The target is a glutathione transferase from Aspidochirotida.

Target sequence: MASYKLIYFNAMGRGEGPRLMFKVAGIEFEDYRIPDENWPEFKKTILHGMVPILEVNGKRLIQTLAICRYIAREAGFYGSSNWESARIDSICETIVDYEHDVDRLWRPDETDETKATVKKRYIEKKIPKVYGILETMLKENKDGNAFFVGDKISLADFHVFVFIDVTLRTHFPSDYDPKDFPKLASHVKRMKDIPQIKAWLEKRPNTAF

Starting minibinder sequence: SLFAEALSYLFSRIGEEPTLEEVARIVREAMEKYSEILSPEAREFLEKMVKYPEATRDKLLSLR

Here is the predicted structure of the unmutated complex.
Amino acid sequence: MASYKLIYFNAMGRGEGPRLMFKVAGIEFEDYRIPDENWPEFKKTILHGMVPILEVNGKRLIQTLAICRYIAREAGFYGSSNWESARIDSICETIVDYEHDVDRLWRPDETDETKATVKKRYIEKKIPKVYGILETMLKENKDGNAFFVGDKISLADFHVFVFIDVTLRTHFPSDYDPKDFPKLASHVKRMKDIPQIKAWLEKRPNTAF
Amino acid sequence: SLFAEALSYLFSRIGEEPTLEEVARIVREAMEKYSEILSPEAREFLEKMVKYPEATRDKLLSLR
Repeated sequence: MASYKLIYFNAMGRGEGPRLMFKVAGIEFEDYRIPDENWPEFKKTILHGMVPILEVNGKRLIQTLAICRYIAREAGFYGSSNWESARIDSICETIVDYEHDVDRLWRPDETDETKATVKKRYIEKKIPKVYGILETMLKENKDGNAFFVGDKISLADFHVFVFIDVTLRTHFPSDYDPKDFPKLASHVKRMKDIPQIKAWLEKRPNTAF
Repeated sequence: SLFAEALSYLFSRIGEEPTLEEVARIVREAMEKYSEILSPEAREFLEKMVKYPEATRDKLLSLR
């Protein structure tokens, strides 16, 4: 059996998707949370100076979605055909554009008034737009009552869940709730009700982000 | 969490290439600015962020 070590900060952030996938799959992994005091020296050992990193038998893999795809292939969360894998990727890549837009909210050379206007626009326009797209994609599979793709949980379900419950909740805690998108809201609830996710959400370290 | 206001401030103030002193200063500013609404737990998180500014910088930039 392969040895898995996930290297990230003591944070949900970009480490939480991989953690949830390992937990649901029942795959043993080391959840290595770099101590803050050790980060400066640890960073010097990293080729591009960034985390998360997945070590597989001591070999380092970088980039969040590449790590997620590796785990998804190992766990059987990557679809049952080339078409299903492409659909999973299509959903994940759709979210990436909206993640990039979150990054743009925090441009340091803009006035406070401009940042507030851009944030308000994101809340009022971008969030409902991406949720509408995700609601439609979910409904295309079994009327939205199951998973995003195919007959079982996949990377698409994990990535959408993390986007809503980690990324958007961190930045927009008062406005992230998909309550106006009933299939998507039910899907988030179903993800939280998965026994391994429920257990993880109750026992994981308490972090701000 | 009640941390959200302070976190939004940190995201908006941290530059692209901040010095570690600038990071610590920005966190202290957030603690002062939101002192009346921060829970004890949220204040504890911000205090740790001041203590380890390189980890703080890289975490904030990775999530921005």

All structures and binding effects described here are computed predictions, not measurements.

## Variant 1: Y52K

What happens when Y52, in a binder loop, becomes lysine?

Prediction: Y52K is strongly harmful. The tyrosine rests against target D36 and E37, whereas the lysine variant cannot be placed reliably on the target. A positive charge might seem suited to these acidic residues, but the broad ring probably matters more. The starting design remains the current lead.

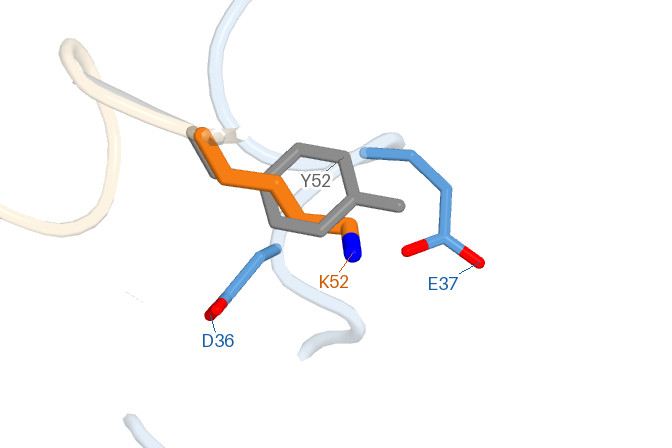
Y52K beside target D36 and E37, with the old side chain in gray, the new one in orange and target residues in blue. Only one of the repeated predictions is pictured each time, with dashes for its possible hydrogen bonds; only those that persist from model to model count as bonds in the text.

## Variant 2: E41H

How does histidine fare in place of E41 in the binder's third helix?

Prediction: E41H is very harmful and is set aside. The glutamate hydrogen-bonds to target N206, and with histidine no dependable binding arrangement emerges. The shorter, stiffer side chain may be unable to supply that bond.

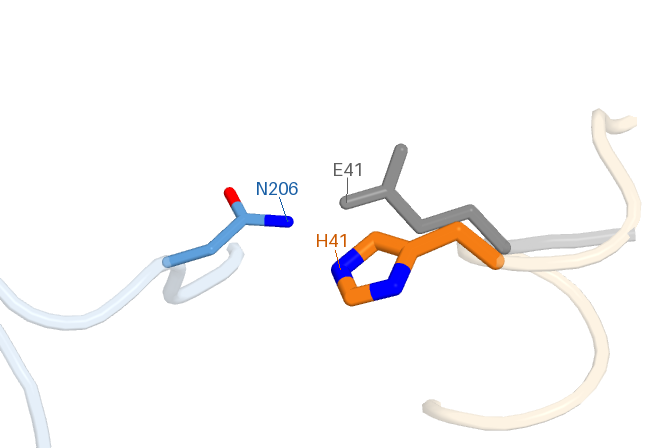
E41H near target N206, with the variant laid onto the earlier design's pose.

## Variant 3: Y52P

What if binder loop residue Y52 becomes proline?

Prediction: Y52P does great harm, so tyrosine stays. As with lysine, the binder's position becomes uncertain. Proline probably cannot cover target D36 and E37 as tyrosine does, and it may also bend the loop.

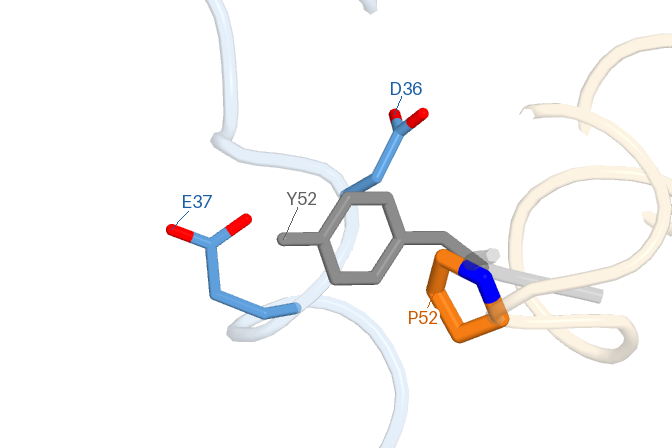
Y52P beside target D36 and E37.

## Variant 4: D58G

What follows when D58, in the binder's fourth helix, is reduced to glycine?

Prediction: D58G is harmless, though without benefit, and is not kept. Aspartate lies against target W39, hydrogen-bonds to it and forms a salt bridge with target K43. Glycine only grazes target F9 and W39, while binder S62 gains contact with F9. That gain may compensate, or the aspartate's bonds may be worth little in competition with water.

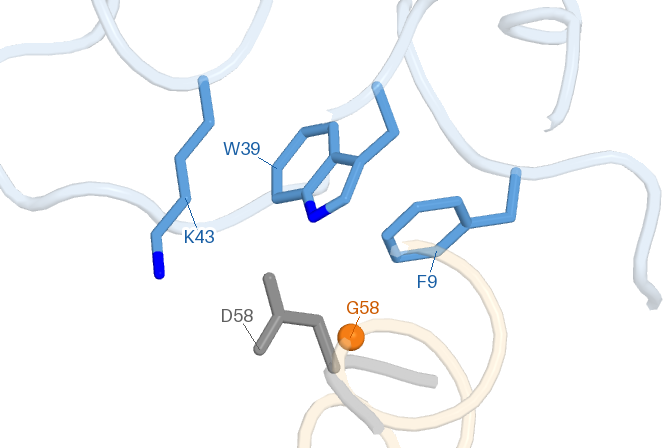
D58G with target F9, W39 and K43.

## Variant 5: L63A

What does alanine do in place of L63, at the end of the binder's fourth helix?

Prediction: L63A is very helpful and gives the new current lead. Leucine touches target G13 and F209. Alanine gives up G13 but keeps F209 and the backbone hydrogen bond to target H171. Elsewhere, binder F11 now reaches target T170, and binder S62 reaches target F9, suggesting that the smaller side chain lets the binder settle closer.

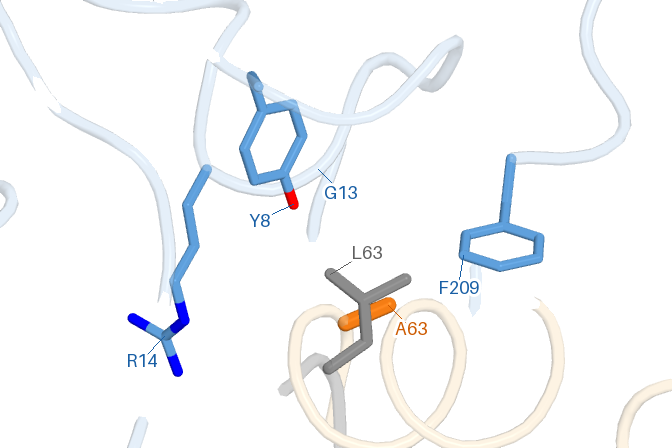
L63A among target Y8, G13, R14 and F209.

## Variant 6: F11K

With L63A in place, what is the effect of changing F11, in the binder's first helix, to lysine?

Prediction: F11K is severely harmful and is dropped. The phenyl ring spans target W106, T170 and H171, but lysine retains only W106. Binder E41 also loses its bond to target N206, and binder F45 leaves target N206 and T207. The ring therefore seems to help position other parts of the interface.

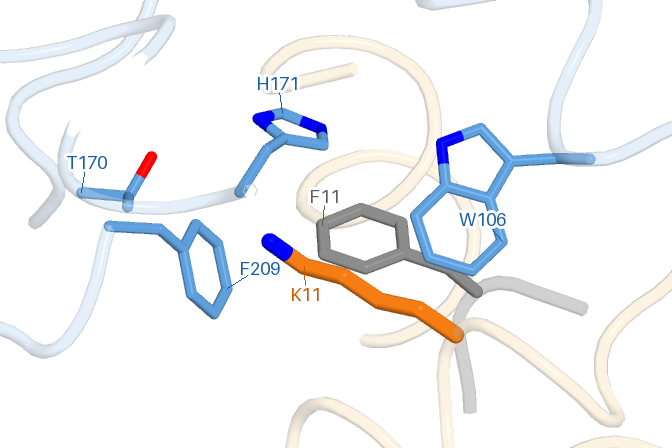
F11K with target W106, T170, H171 and F209.

## Variant 7: A4D

How does the binder respond to aspartate at A4 in its first helix?

Prediction: A4D is harmful, and alanine stays. Both residues sit against target P173, so the contacts alone do not explain the difference. One possibility is that a carboxylate pays a price for shedding water beside the nonpolar proline ring.

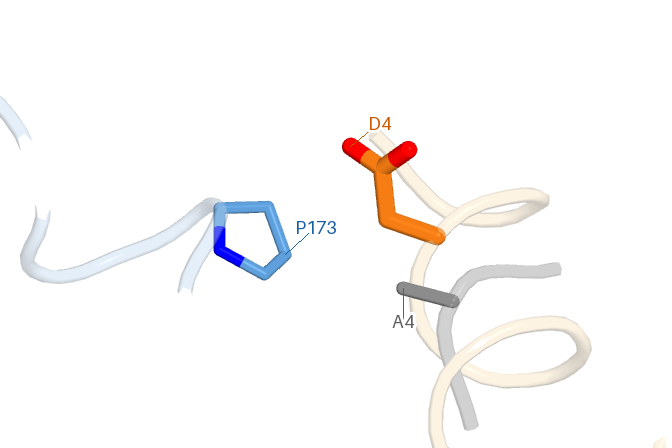
A4D beside target P173.

## Variant 8: E16D

Does shortening binder loop residue E16 to aspartate matter?

Prediction: E16D is neutral, leaving the current lead unchanged. Either side chain touches target P108 and carries the same charge, so the extra methylene group appears to contribute little.

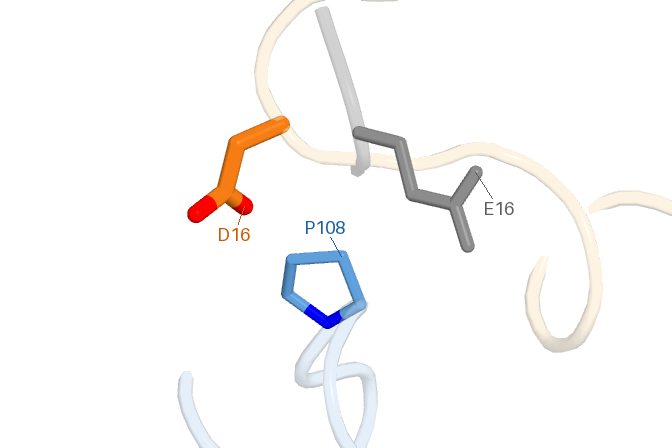
E16D beside target P108.

## Variant 9: F3T

What happens when F3, in the binder's opening loop, becomes threonine?

Prediction: F3T is helpful and joins L63A in the current lead. Phenylalanine leans on target A208, while threonine has no lasting target contact. Instead, neighbouring binder L2 settles against A208 and forms a backbone-to-backbone hydrogen bond with it, and binder K48 meets target D36. Removing the ring plausibly lets the two backbones approach.

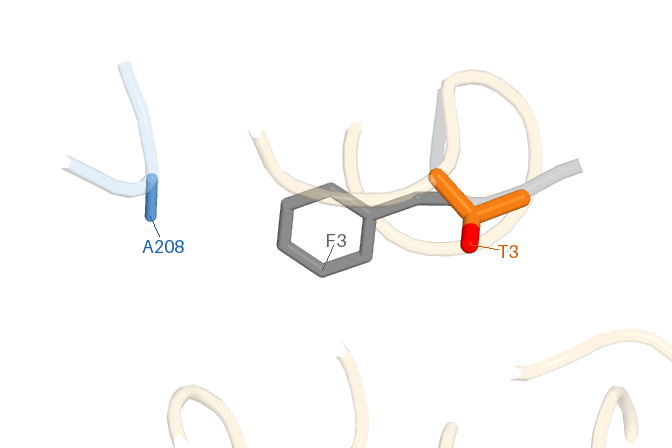
F3T near target A208.

## Variant 10: M49V

What comes of placing valine at M49 in the binder's third helix?

Prediction: M49V is highly harmful, so methionine is retained. It only brushes target A208 and F209, and valine makes no persistent contact. Although binder L7 gains contact with A208, binder L2 loses both its packing and its hydrogen bond there, and binder E41 loses its bond to target N206. Methionine may support the local fold in a way that short, branched valine cannot.

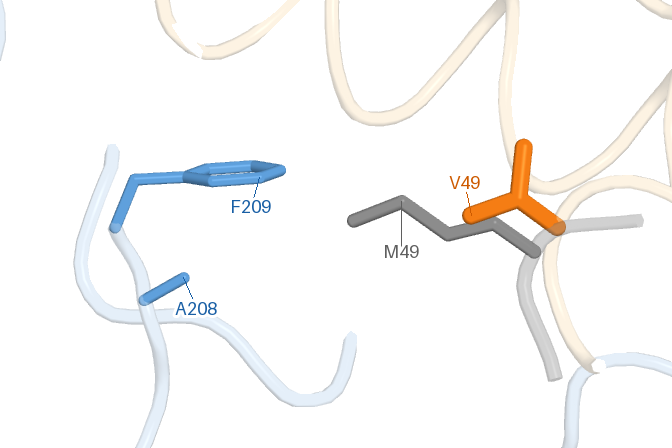
M49V near target A208 and F209.

## Variant 11: E54D

What if E54, in the binder's fourth helix, is shortened to aspartate?

Prediction: E54D is harmless but brings no advantage, and it is not carried forward. Glutamate touches target W39 and P40 and forms a salt bridge with target K43. Aspartate keeps only the P40 contact, which suggests that the other two are dispensable.

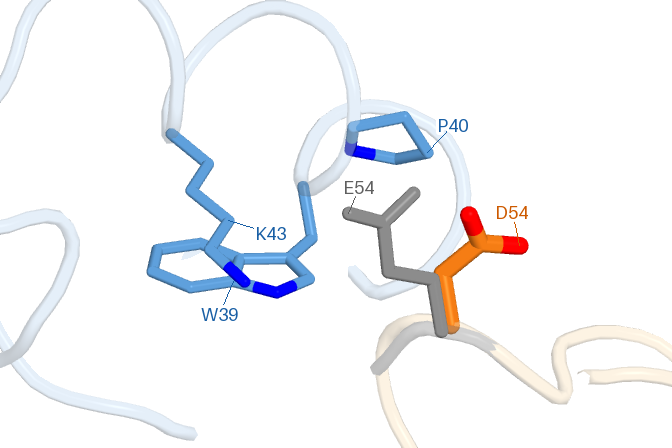
E54D with target W39, P40 and K43.

## Variant 12: K59R

How does arginine compare with K59 in the binder's fourth helix?

Prediction: K59R is harmful, and the current lead keeps lysine. Arginine preserves the packing against target F9 and F209 and the salt bridge to target D36, and adds target A11. However, binder L2 loses its hydrogen bond to target A208, while binder E41 and F45 lose their contacts with target N206. The larger charged group may fit only by shifting the binder.

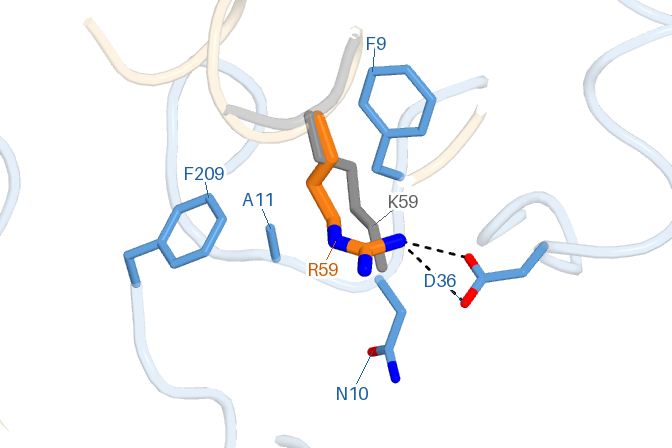
K59R among target F9, N10, A11, D36 and F209.

## Variant 13: F11V

What does valine do at F11 in the binder's first helix?

Prediction: F11V is harmful, though less so than F11K was, and is not adopted. Valine keeps target W106 but misses T170 and H171, and binder S12 also loses contact with W106. Being nonpolar seems insufficient here without the reach of the ring.

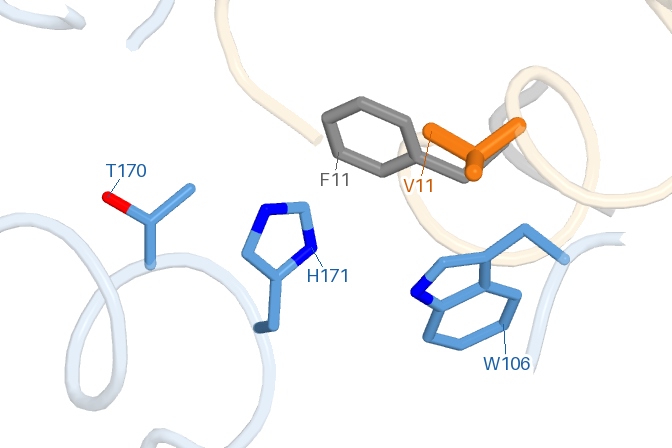
F11V with target W106, T170 and H171.

## Variant 14: E54V

How does the design fare with valine at E54 in the binder's fourth helix?

Prediction: E54V is strongly harmful, so glutamate stays. Like aspartate, valine keeps only target P40, so losing target W39 and K43 cannot alone explain the result. This time binder L2 also loses its hydrogen bond to target A208, and binder K48 its salt bridge to target D36. A negative charge near K43 may matter even without a direct bridge, or valine's branching may disturb the helix.

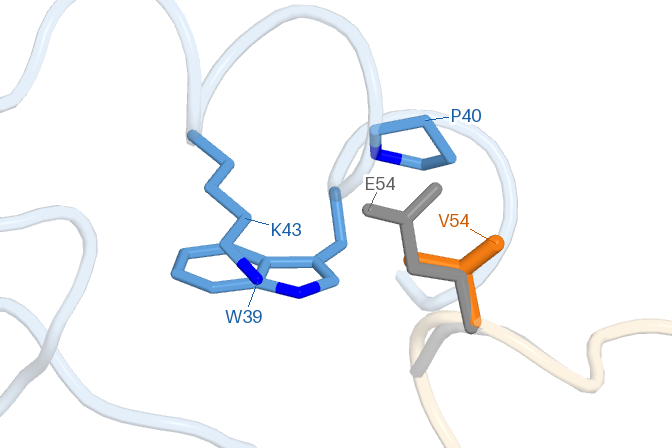
E54V with target W39, P40 and K43.

## Variant 15: P18T

What is the effect of exchanging binder loop residue P18 for threonine?

Prediction: P18T is helpful, and the current lead becomes F3T/P18T/L63A. Neither residue stays in touch with the target, so contacts do not explain the gain. Releasing proline's constraint on the backbone might let the loop take a more suitable shape.

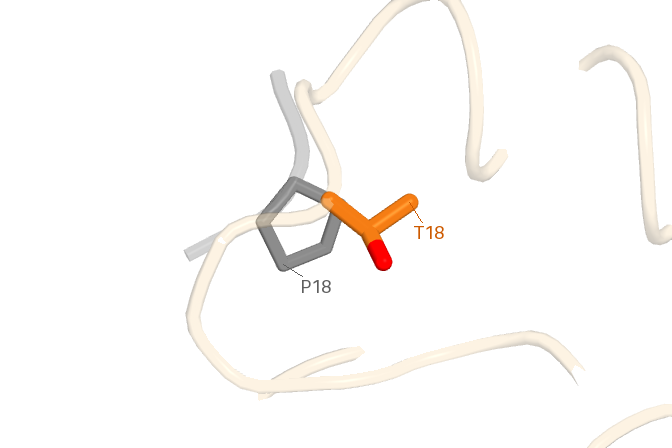
P18T, with no target residue close enough to be drawn.

## Variant 16: S8E

What follows when S8, in the binder's first helix, becomes glutamate?

Prediction: S8E is neutral and is not kept. Serine hydrogen-bonds to target K119, whereas glutamate forms a salt bridge with it and lies against both K119 and target W106. Meanwhile binder R13 comes close to target K115, and repulsion between these positive charges may offset the added contacts.

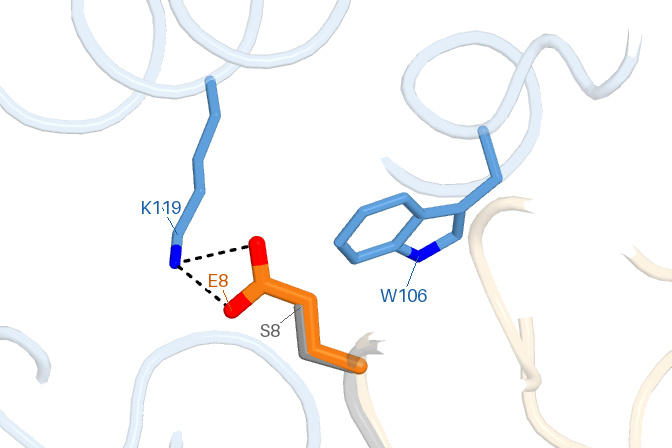
S8E with target W106 and K119.

## Variant 17: R13Y

What does tyrosine do in place of R13 in the binder's first helix?

Prediction: R13Y is harmless, with no real gain, so arginine remains. A salt bridge to target D112 gives way to a hydrogen bond with the same residue. Either kind of polar partner appears to serve.

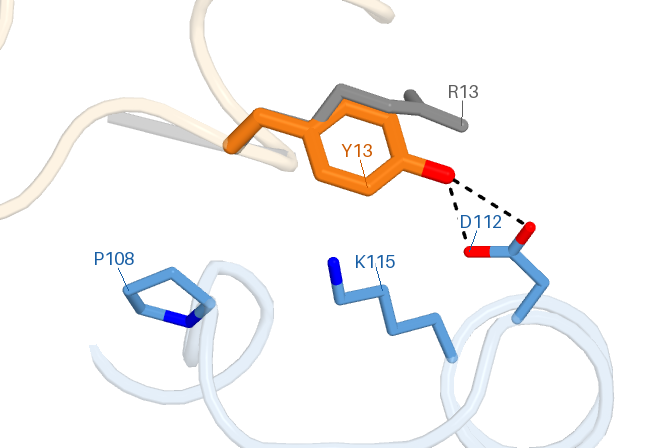
R13Y with target P108, D112 and K115.

## What this target wants from a binder

The best design overall is F3T/P18T/L63A, whose predicted binding is far better than the start's and whose interface is modelled with confidence.

Final sequence: SLTAEALSYLFSRIGEETTLEEVARIVREAMEKYSEILSPEAREFLEKMVKYPEATRDKLLSAR

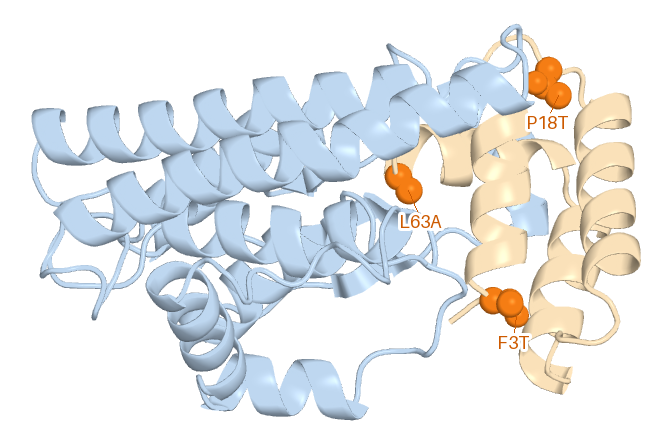
The whole final complex, with the target in pale blue, the binder in pale orange and the side chains of F3T/P18T/L63A as orange spheres.

The predictions favor an interface carried by two aromatic binder residues: F11 against target W106, T170, H171 and F209, and Y52 against target D36 and E37. They also favor glutamate at binder position 41 to bond with target N206, lysine at 59 to lie against target F9 and F209 while pairing with D36, and an acidic residue at 54 near target K43. Binder M49 is worth keeping despite its slight contact, probably as structural support.

Smaller side chains are preferred at two binder positions: alanine over leucine at 63 and threonine over phenylalanine at 3, each apparently making room for contacts by other residues. Threonine is also preferred to proline at 18, for reasons the contacts do not reveal. Binder positions 8, 13, 16 and 58 tolerate the replacements tried, so adding or removing a salt bridge need not change predicted binding.

In the binder, the predictions argue against removing the rings at 11 and 52, placing aspartate at 4 beside target P173, and using histidine at 41, valine at 49 or 54, or arginine at 59. Several of these replacements disturb contacts with target N206 to A208, so a side chain is best judged by its effect on the whole interface.